# Minibinder design against an AprI/Inh family inhibitor

The target is an AprI/Inh family metalloprotease inhibitor from Bosea sp.

Target sequence: AARRPPSPAEMAATAAQRPTLVDPARAPDSGTLPGLYALMRQPGREACRLRLAASSGEAGTPSARVEGLCTDTGITIFDPVGWRYAGGRLTLVARKGHSVDLVFEAGVWRKDPAVGATLLLRKLQP

Starting binder: QSLAGRREAILRRELALFREELPFYEANAMRRVREGKISPERARREIKGIIDDMLEAIREKLRAAQ

Backbone model:
Amino acid sequence: AARRPPSPAEMAATAAQRPTLVDPARAPDSGTLPGLYALMRQPGREACRLRLAASSGEAGTPSARVEGLCTDTGITIFDPVGWRYAGGRLTLVARKGHSVDLVFEAGVWRKDPAVGATLLLRKLQP
Amino acid sequence: QSLAGRREAILRRELALFREELPFYEANAMRRVREGKISPERARREIKGIIDDMLEAIREKLRAAQ
Repeated sequence: AARRPPSPAEMAATAAQRPTLVDPARAPDSGTLPGLYALMRQPGREACRLRLAASSGEAGTPSARVEGLCTDTGITIFDPVGWRYAGGRLTLVARKGHSVDLVFEAGVWRKDPAVGATLLLRKLQP
Repeated sequence: QSLAGRREAILRRELALFREELPFYEANAMRRVREGKISPERARREIKGIIDDMLEAIREKLRAAQ
């Protein structure tokens, strides 16, 4: 039997799970990225805070660090220590060398939901 | 909720996160092996370390829930 086409809800769920293409017109300027961020597993529910240090503009990776108490196991295990930004994608770099890419959409940075737990970053006051 | 119920809820939540996160770390390590940045032996040690760290973190949360 032929499969039925996906419903609008199924298409939206699939799109939310895929890596998003970066829209250059909507990508934030790199100079606005340093600062303090809420790390969230769902919108509006801060799990931890992350500080992104100012970029040096050199080949090095500017630092990232979790600030304050963080009880989220996944963020603690990932242990972000650096960040970079290229092509509209923000990359967090772990102490062990793992990395995660985030794309800016609708006011938040969102990890590709295809693999791993949901991760959202929202910048707190500039 | 009882102590046993709280501990079961924590365990369930943390194991679900662990199951969701482990493939991400496996893919990351395998990519770095393919890129020549780490050896297969180092990748295995890193994955074991992630598993050990996750299990220890779960144990600590269960302890703190008392």

All structures here are computer models, and their effects on binding are predicted, not measured.

## Binder position 20 and the target's Ala117 loop

E20Y+K61Q is predicted to bind far worse than the starting design. In the starting binder, Glu20 on helix 1 rests against target Gly116 and Ala117, while Lys61 on helix 2 hydrogen-bonds to Thr73 and the Thr71 backbone. The variant has no reliable docked position. A bulky ring may crowd the loop, or the shorter glutamine may miss lysine's partners.

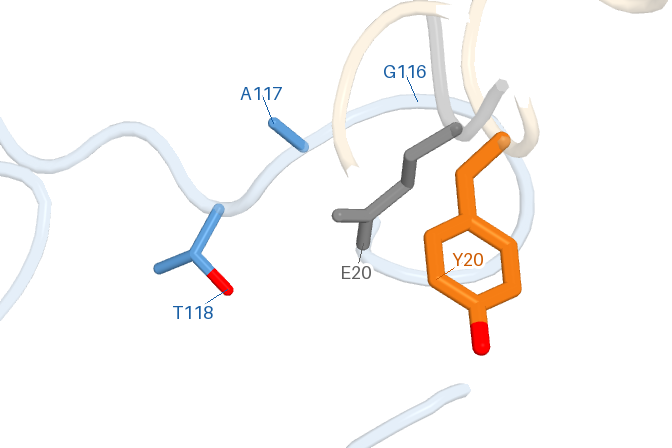
E20Y overlaid on the earlier pose near Gly116 and Ala117, with the old side chain gray, the new one orange and target residues blue. Each close-up shows one of several predicted models, with close polar atoms joined by dashes; the text goes by what most predictions agree on, which may be fewer bonds.

E20Q+L62V ranks better and becomes the running best. Binder Gln20 keeps glutamate's size without its charge and still touches target Ala117, though no longer Gly116. Position 62 makes no lasting contact either way, and binder Arg32 loses its hydrogen bond to target His98. These contacts do not explain the gain.

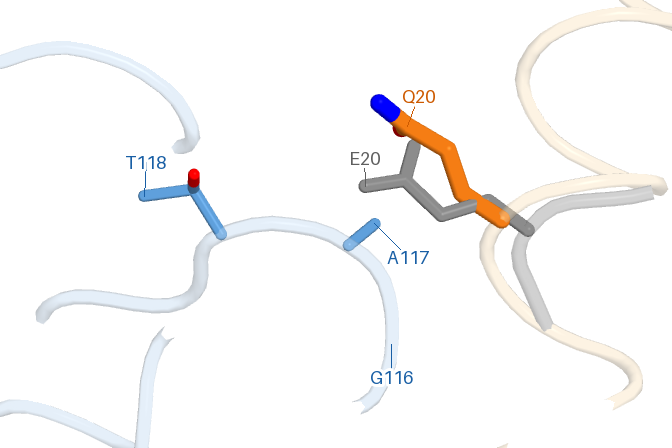
E20Q beside target Gly116, Ala117 and Thr118.

## The binder's aromatic residues and the target's Phe78 patch

Computed binding drops sharply with Q20W+F24V, and the model cannot place the binder with confidence. Binder Phe24 normally lies against target Phe78, Val100 and Val115, a hydrophobic patch that valine probably cannot fill. Tryptophan also puts another large ring where Gln20 meets target Ala117.

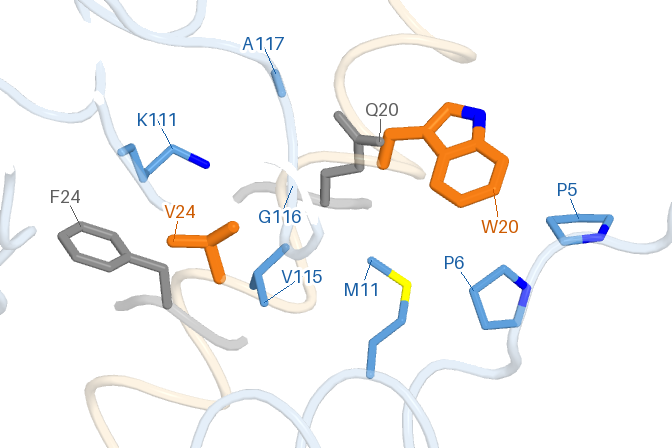
Q20W+F24V near target Lys111, Val115, Gly116 and Ala117.

F24I+I50T is strongly disfavored by the calculation, which finds no dependable pose. Isoleucine keeps binder position 24 hydrophobic but lacks the ring's broad face. On helix 2, threonine shortens a side chain that rests on target Ile77. Either change could weaken the packing.

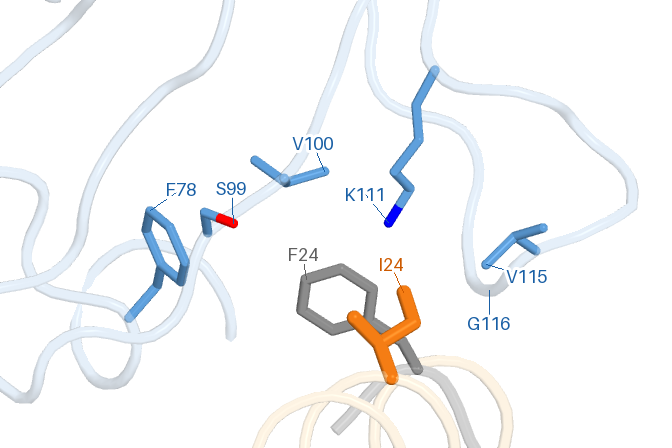
F24I among target Phe78, Val100 and Val115.

R13E+F24I+N28Y brings a large predicted loss and an uncertain pose. Binder Arg13 has no regular partner, but Asn28 lies against target His98 and hydrogen-bonds to the Ser99 backbone. Tyrosine removes that small amide just one helical turn from the missing Phe24 ring.

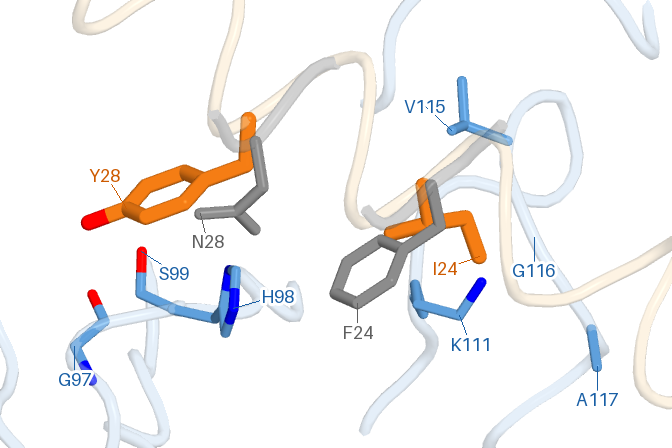
F24I+N28Y overlaid on the earlier pose near target His98, Ser99 and Val115.

A16K+F24I+R63E also ranks far worse, with no convincing complex. Binder Ala16 and Arg63 make no sustained target contact, so losing Phe24 from the hydrophobic patch is the likeliest cause.

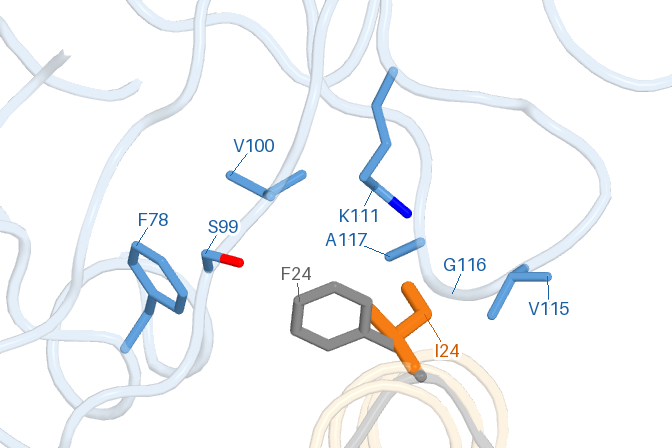
F24I overlaid on the earlier pose by target Phe78, Val100 and Val115.

With Y25R+D53E, predicted binding falls steeply and the docking becomes unreliable. Binder Tyr25 does two jobs, packing against target Phe78 and His98 while hydrogen-bonding to the Phe78 backbone. Flexible, charged arginine is unlikely to reproduce both. Glutamate keeps binder Asp53's charge, but its extra length may disturb the salt bridge to target Lys96.

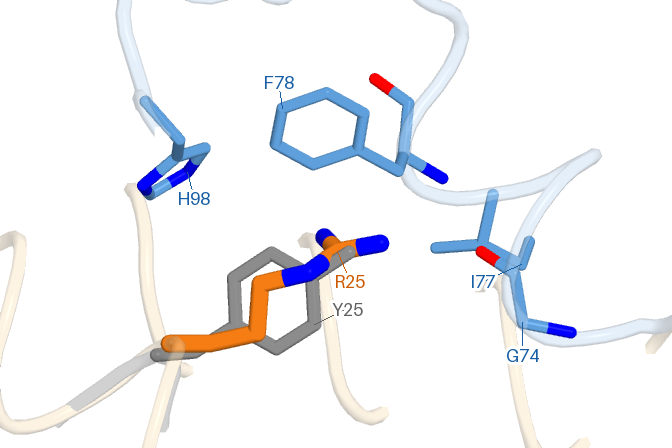
Y25R overlaid on the earlier pose near target Ile77, Phe78 and His98.

## Binder helix 2 at target Ile77

A16K+I47V+I50T is favored by the calculation, and all three mutations enter the running best. Binder positions 16 and 47 have no persistent target contact before or after. Where Ile50 packed against target Ile77, Thr50 only grazes Ile77 and His98, which offers no clear reason for the gain. Since A16K and I50T are tolerated here, F24I becomes a stronger suspect in the earlier variants containing them.

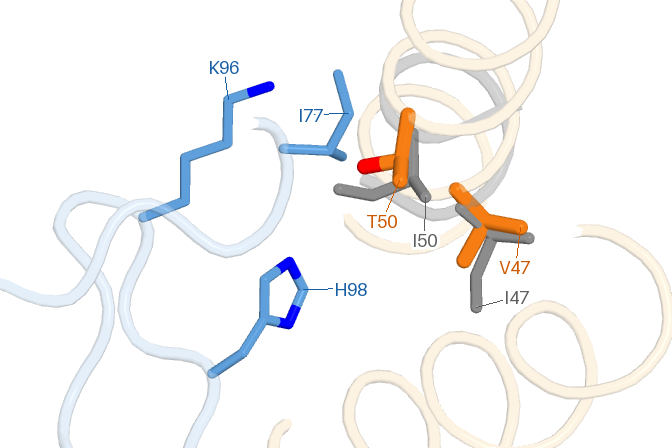
I47V+I50T near target Ile77, Lys96 and His98.

## Binder helix 1 along the target's Thr73 helix and His98 strand

G5A+F24I+N28Y is predicted to bind much worse, and no clear pose emerges. Binder Gly5 makes no steady contribution to the interface. The other mutations remove the ring on target Phe78 and the amide at the Ser99 backbone, plausibly loosening neighboring anchors together.

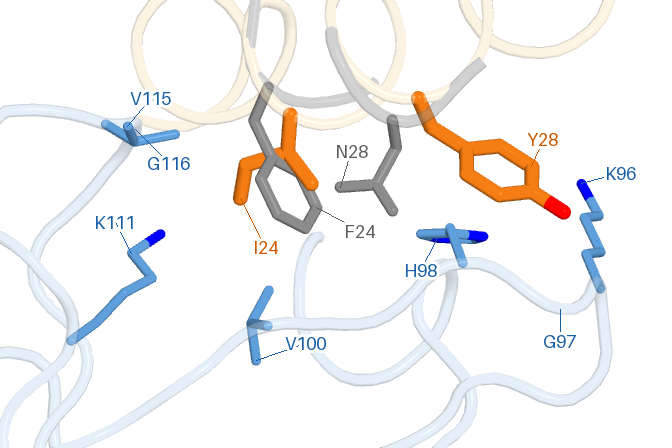
F24I+N28Y near target His98, Val100 and Val115.

E14R+L17N+E21L ranks far below the running best and cannot be docked confidently. Binder Glu14 hydrogen-bonds to target Thr73, and Leu17 packs against the same residue. Glu21 touches target Ala117, hydrogen-bonds to its backbone and, in the running best, forms a salt bridge with Lys111. The mutations reverse a charge, make a hydrophobic contact polar and remove a hydrogen-bond acceptor, so the cause cannot be narrowed down.

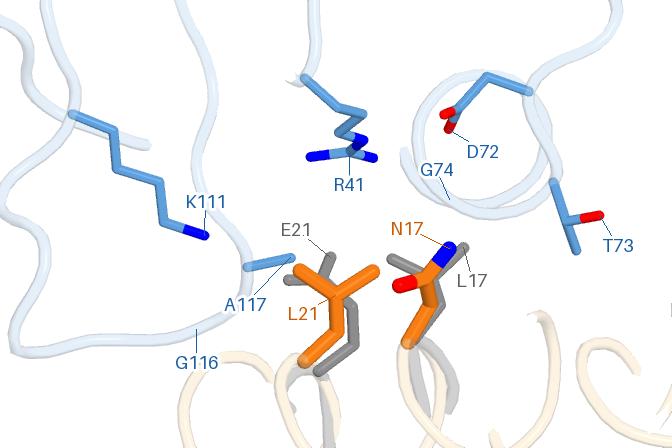
L17N+E21L overlaid on the earlier pose near target Thr73, Lys111 and Ala117.

The calculation heavily disfavors F24I+N28Y, again leaving the pose unresolved. This pair is therefore enough for the predicted loss without R13E or G5A. Tyrosine at binder position 28 apparently cannot make up for the ring removed at 24.

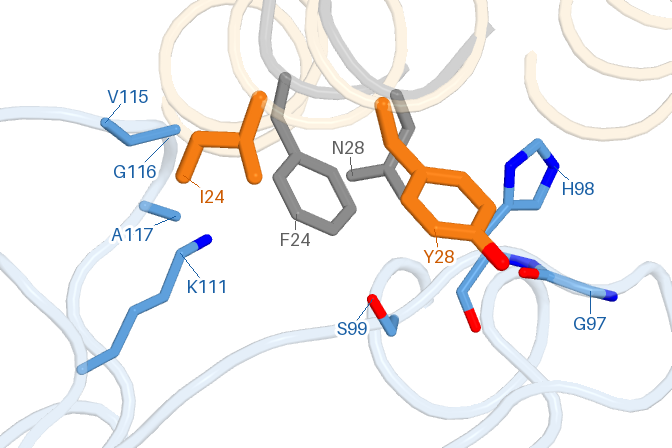
F24I+N28Y overlaid on the earlier pose by target His98, Ser99 and Val115.

Computed binding goes far down for L17H+N28L+R32L, with no trustworthy placement. Histidine makes the binder's contact with target Thr73 more polar. Leucine at 28 is close to asparagine in size, but its side chain cannot hydrogen-bond to the Ser99 backbone. At 32, leucine may be too short to reach target Gly97 as arginine does.

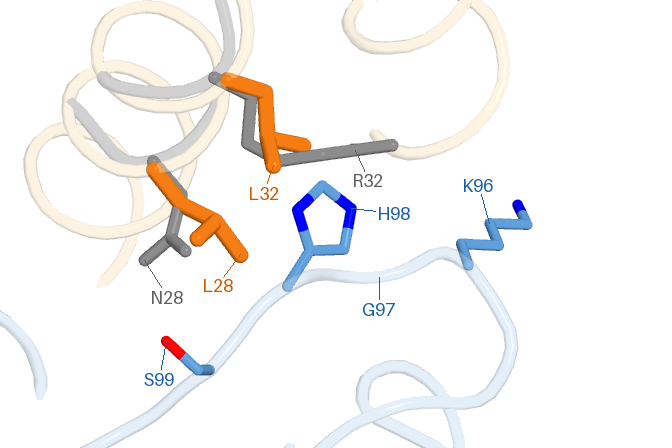
N28L+R32L overlaid on the earlier pose along target Gly97, His98 and Ser99.

G5A+N28Y gives a large predicted loss and no settled pose, even with binder Phe24 intact. Gly5 has no regular target partner, which points to the replacement of Asn28. The exposed backbone of the target strand seems to suit a compact amide better than a ring.

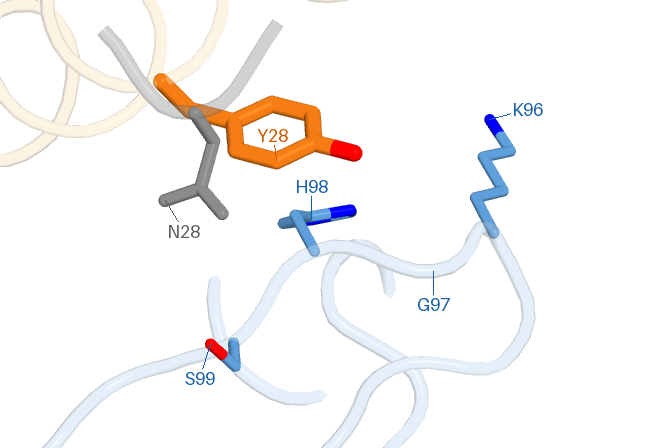
N28Y beside target Gly97, His98 and Ser99.

## Side chains flanking the hydrophobic patch

D53M+M54N ranks much worse, and its docking is uncertain. On binder helix 2, methionine cannot replace Asp53's salt bridge to target Lys96, while asparagine is a short, polar substitute for Met54 against Ile77. Both sites receive chemistry that seems poorly matched to their partners.

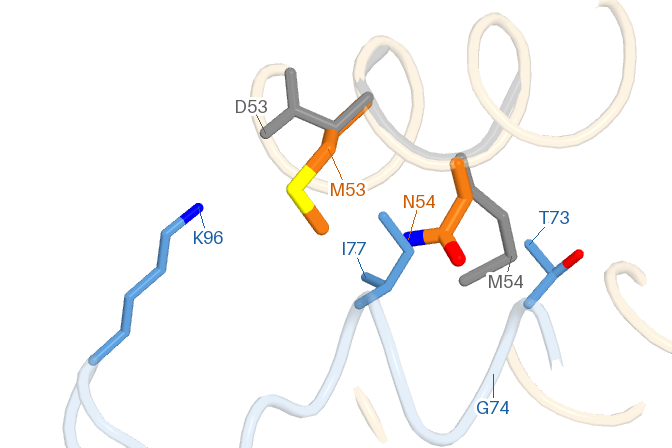
D53M+M54N overlaid on the earlier pose near target Ile77 and Lys96.

Predicted binding is far weaker for L17I+E21L, which also lacks a credible pose. Isoleucine keeps binder position 17 hydrophobic beside target Thr73, although its branching differs. Leucine at 21 is the more drastic change, since it cannot form Glu21's polar bonds to target Lys111 and the Ala117 backbone. Either mutation may contribute.

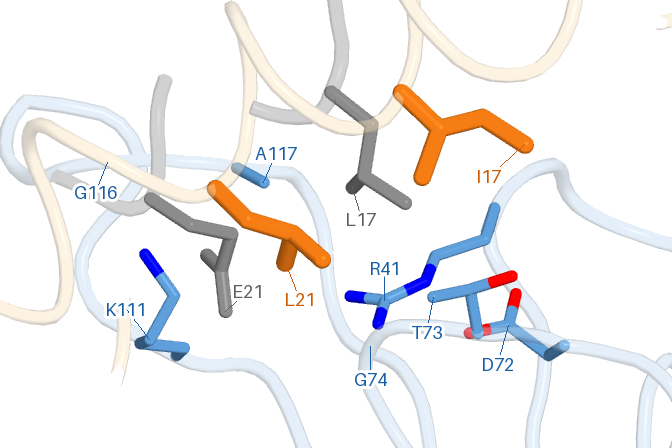
L17I+E21L near target Thr73, Lys111 and Ala117.

N28Y+T50M is strongly disfavored in the calculation, with no well-defined complex. Methionine adds bulk where binder Thr50 only brushes target Ile77 and His98. Losing Asn28's bond to the Ser99 backbone is the likelier problem, as every variant with Tyr28 ranks far worse.

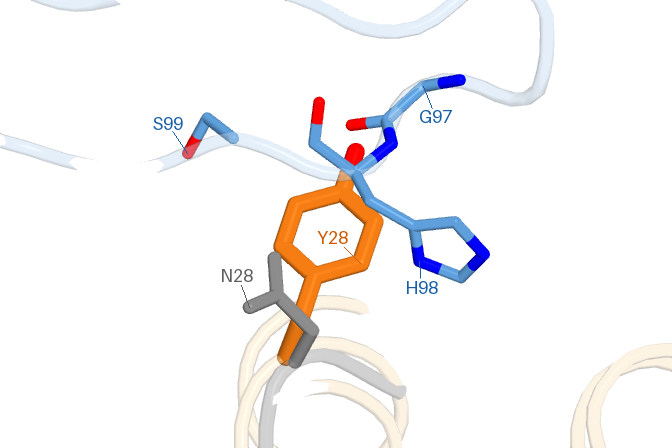
N28Y overlaid on the earlier pose by target Gly97, His98 and Ser99.

## The surface of binder helix 2

E56K+R63E yields a predicted gain and becomes the running best. Neither reversed charge has a lasting target contact before or after, and binder Glu21 loses its salt bridge to target Lys111. The contacts leave this improvement unexplained.

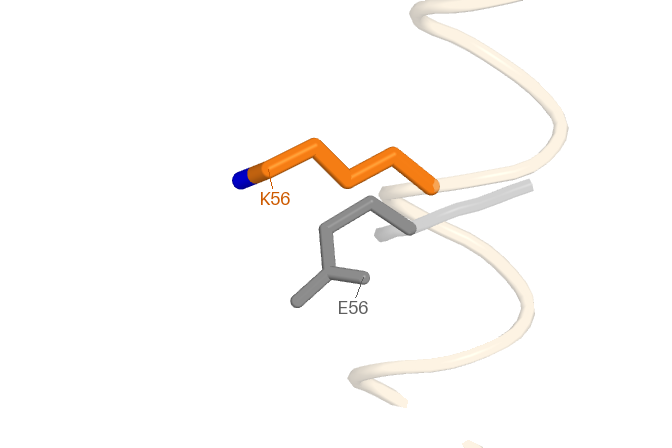
E56K, with no target residue close enough to be drawn.

## The complex as a whole

The best design overall carries A16K+E20Q+I47V+I50T+E56K+L62V+R63E. It ranks far better than the start and has a confidently modelled interface, which includes a hydrogen bond from binder Arg31 to target Ser99.

Final binder: QSLAGRREAILRRELKLFRQELPFYEANAMRRVREGKISPERARREVKGTIDDMLKAIREKVEAAQ

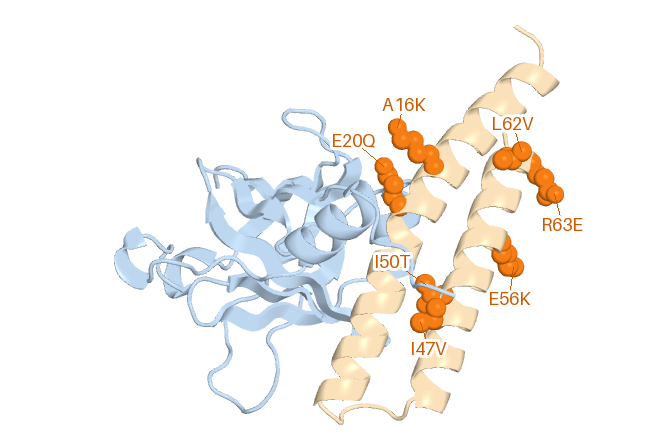
The final complex, with the target pale blue, the binder pale orange and side chains that differ from the start as orange spheres.

## What the predictions favor at this target

Every mutation was tried in combination, so preferences at individual positions are inferences. The predictions favor aromatic binder residues at the center: Phe24 on target Phe78, Val100 and Val115, and Tyr25 against Phe78 and His98. Hydrophobic Leu17 and Met54 cover target Thr73 and Ile77.

Around this core, the favored designs keep polar side chains of suitable reach. Binder Asn28 and Glu21 hydrogen-bond to the target backbone at Ser99 and Ala117, Asp53 pairs with Lys96, and Glu14 and Lys61 bond to Thr73. Arg31 and Arg32 lie along the target strand. Glutamine suits position 20, and the small Thr50 is tolerated.

The changes to avoid are large rings at 20 or 28, smaller aliphatic residues at 24, and hydrophobic replacements for the polar groups at 21, 28 and 53. The predicted gains all come from changing the rim or positions without steady target contact, while leaving the central residues in place.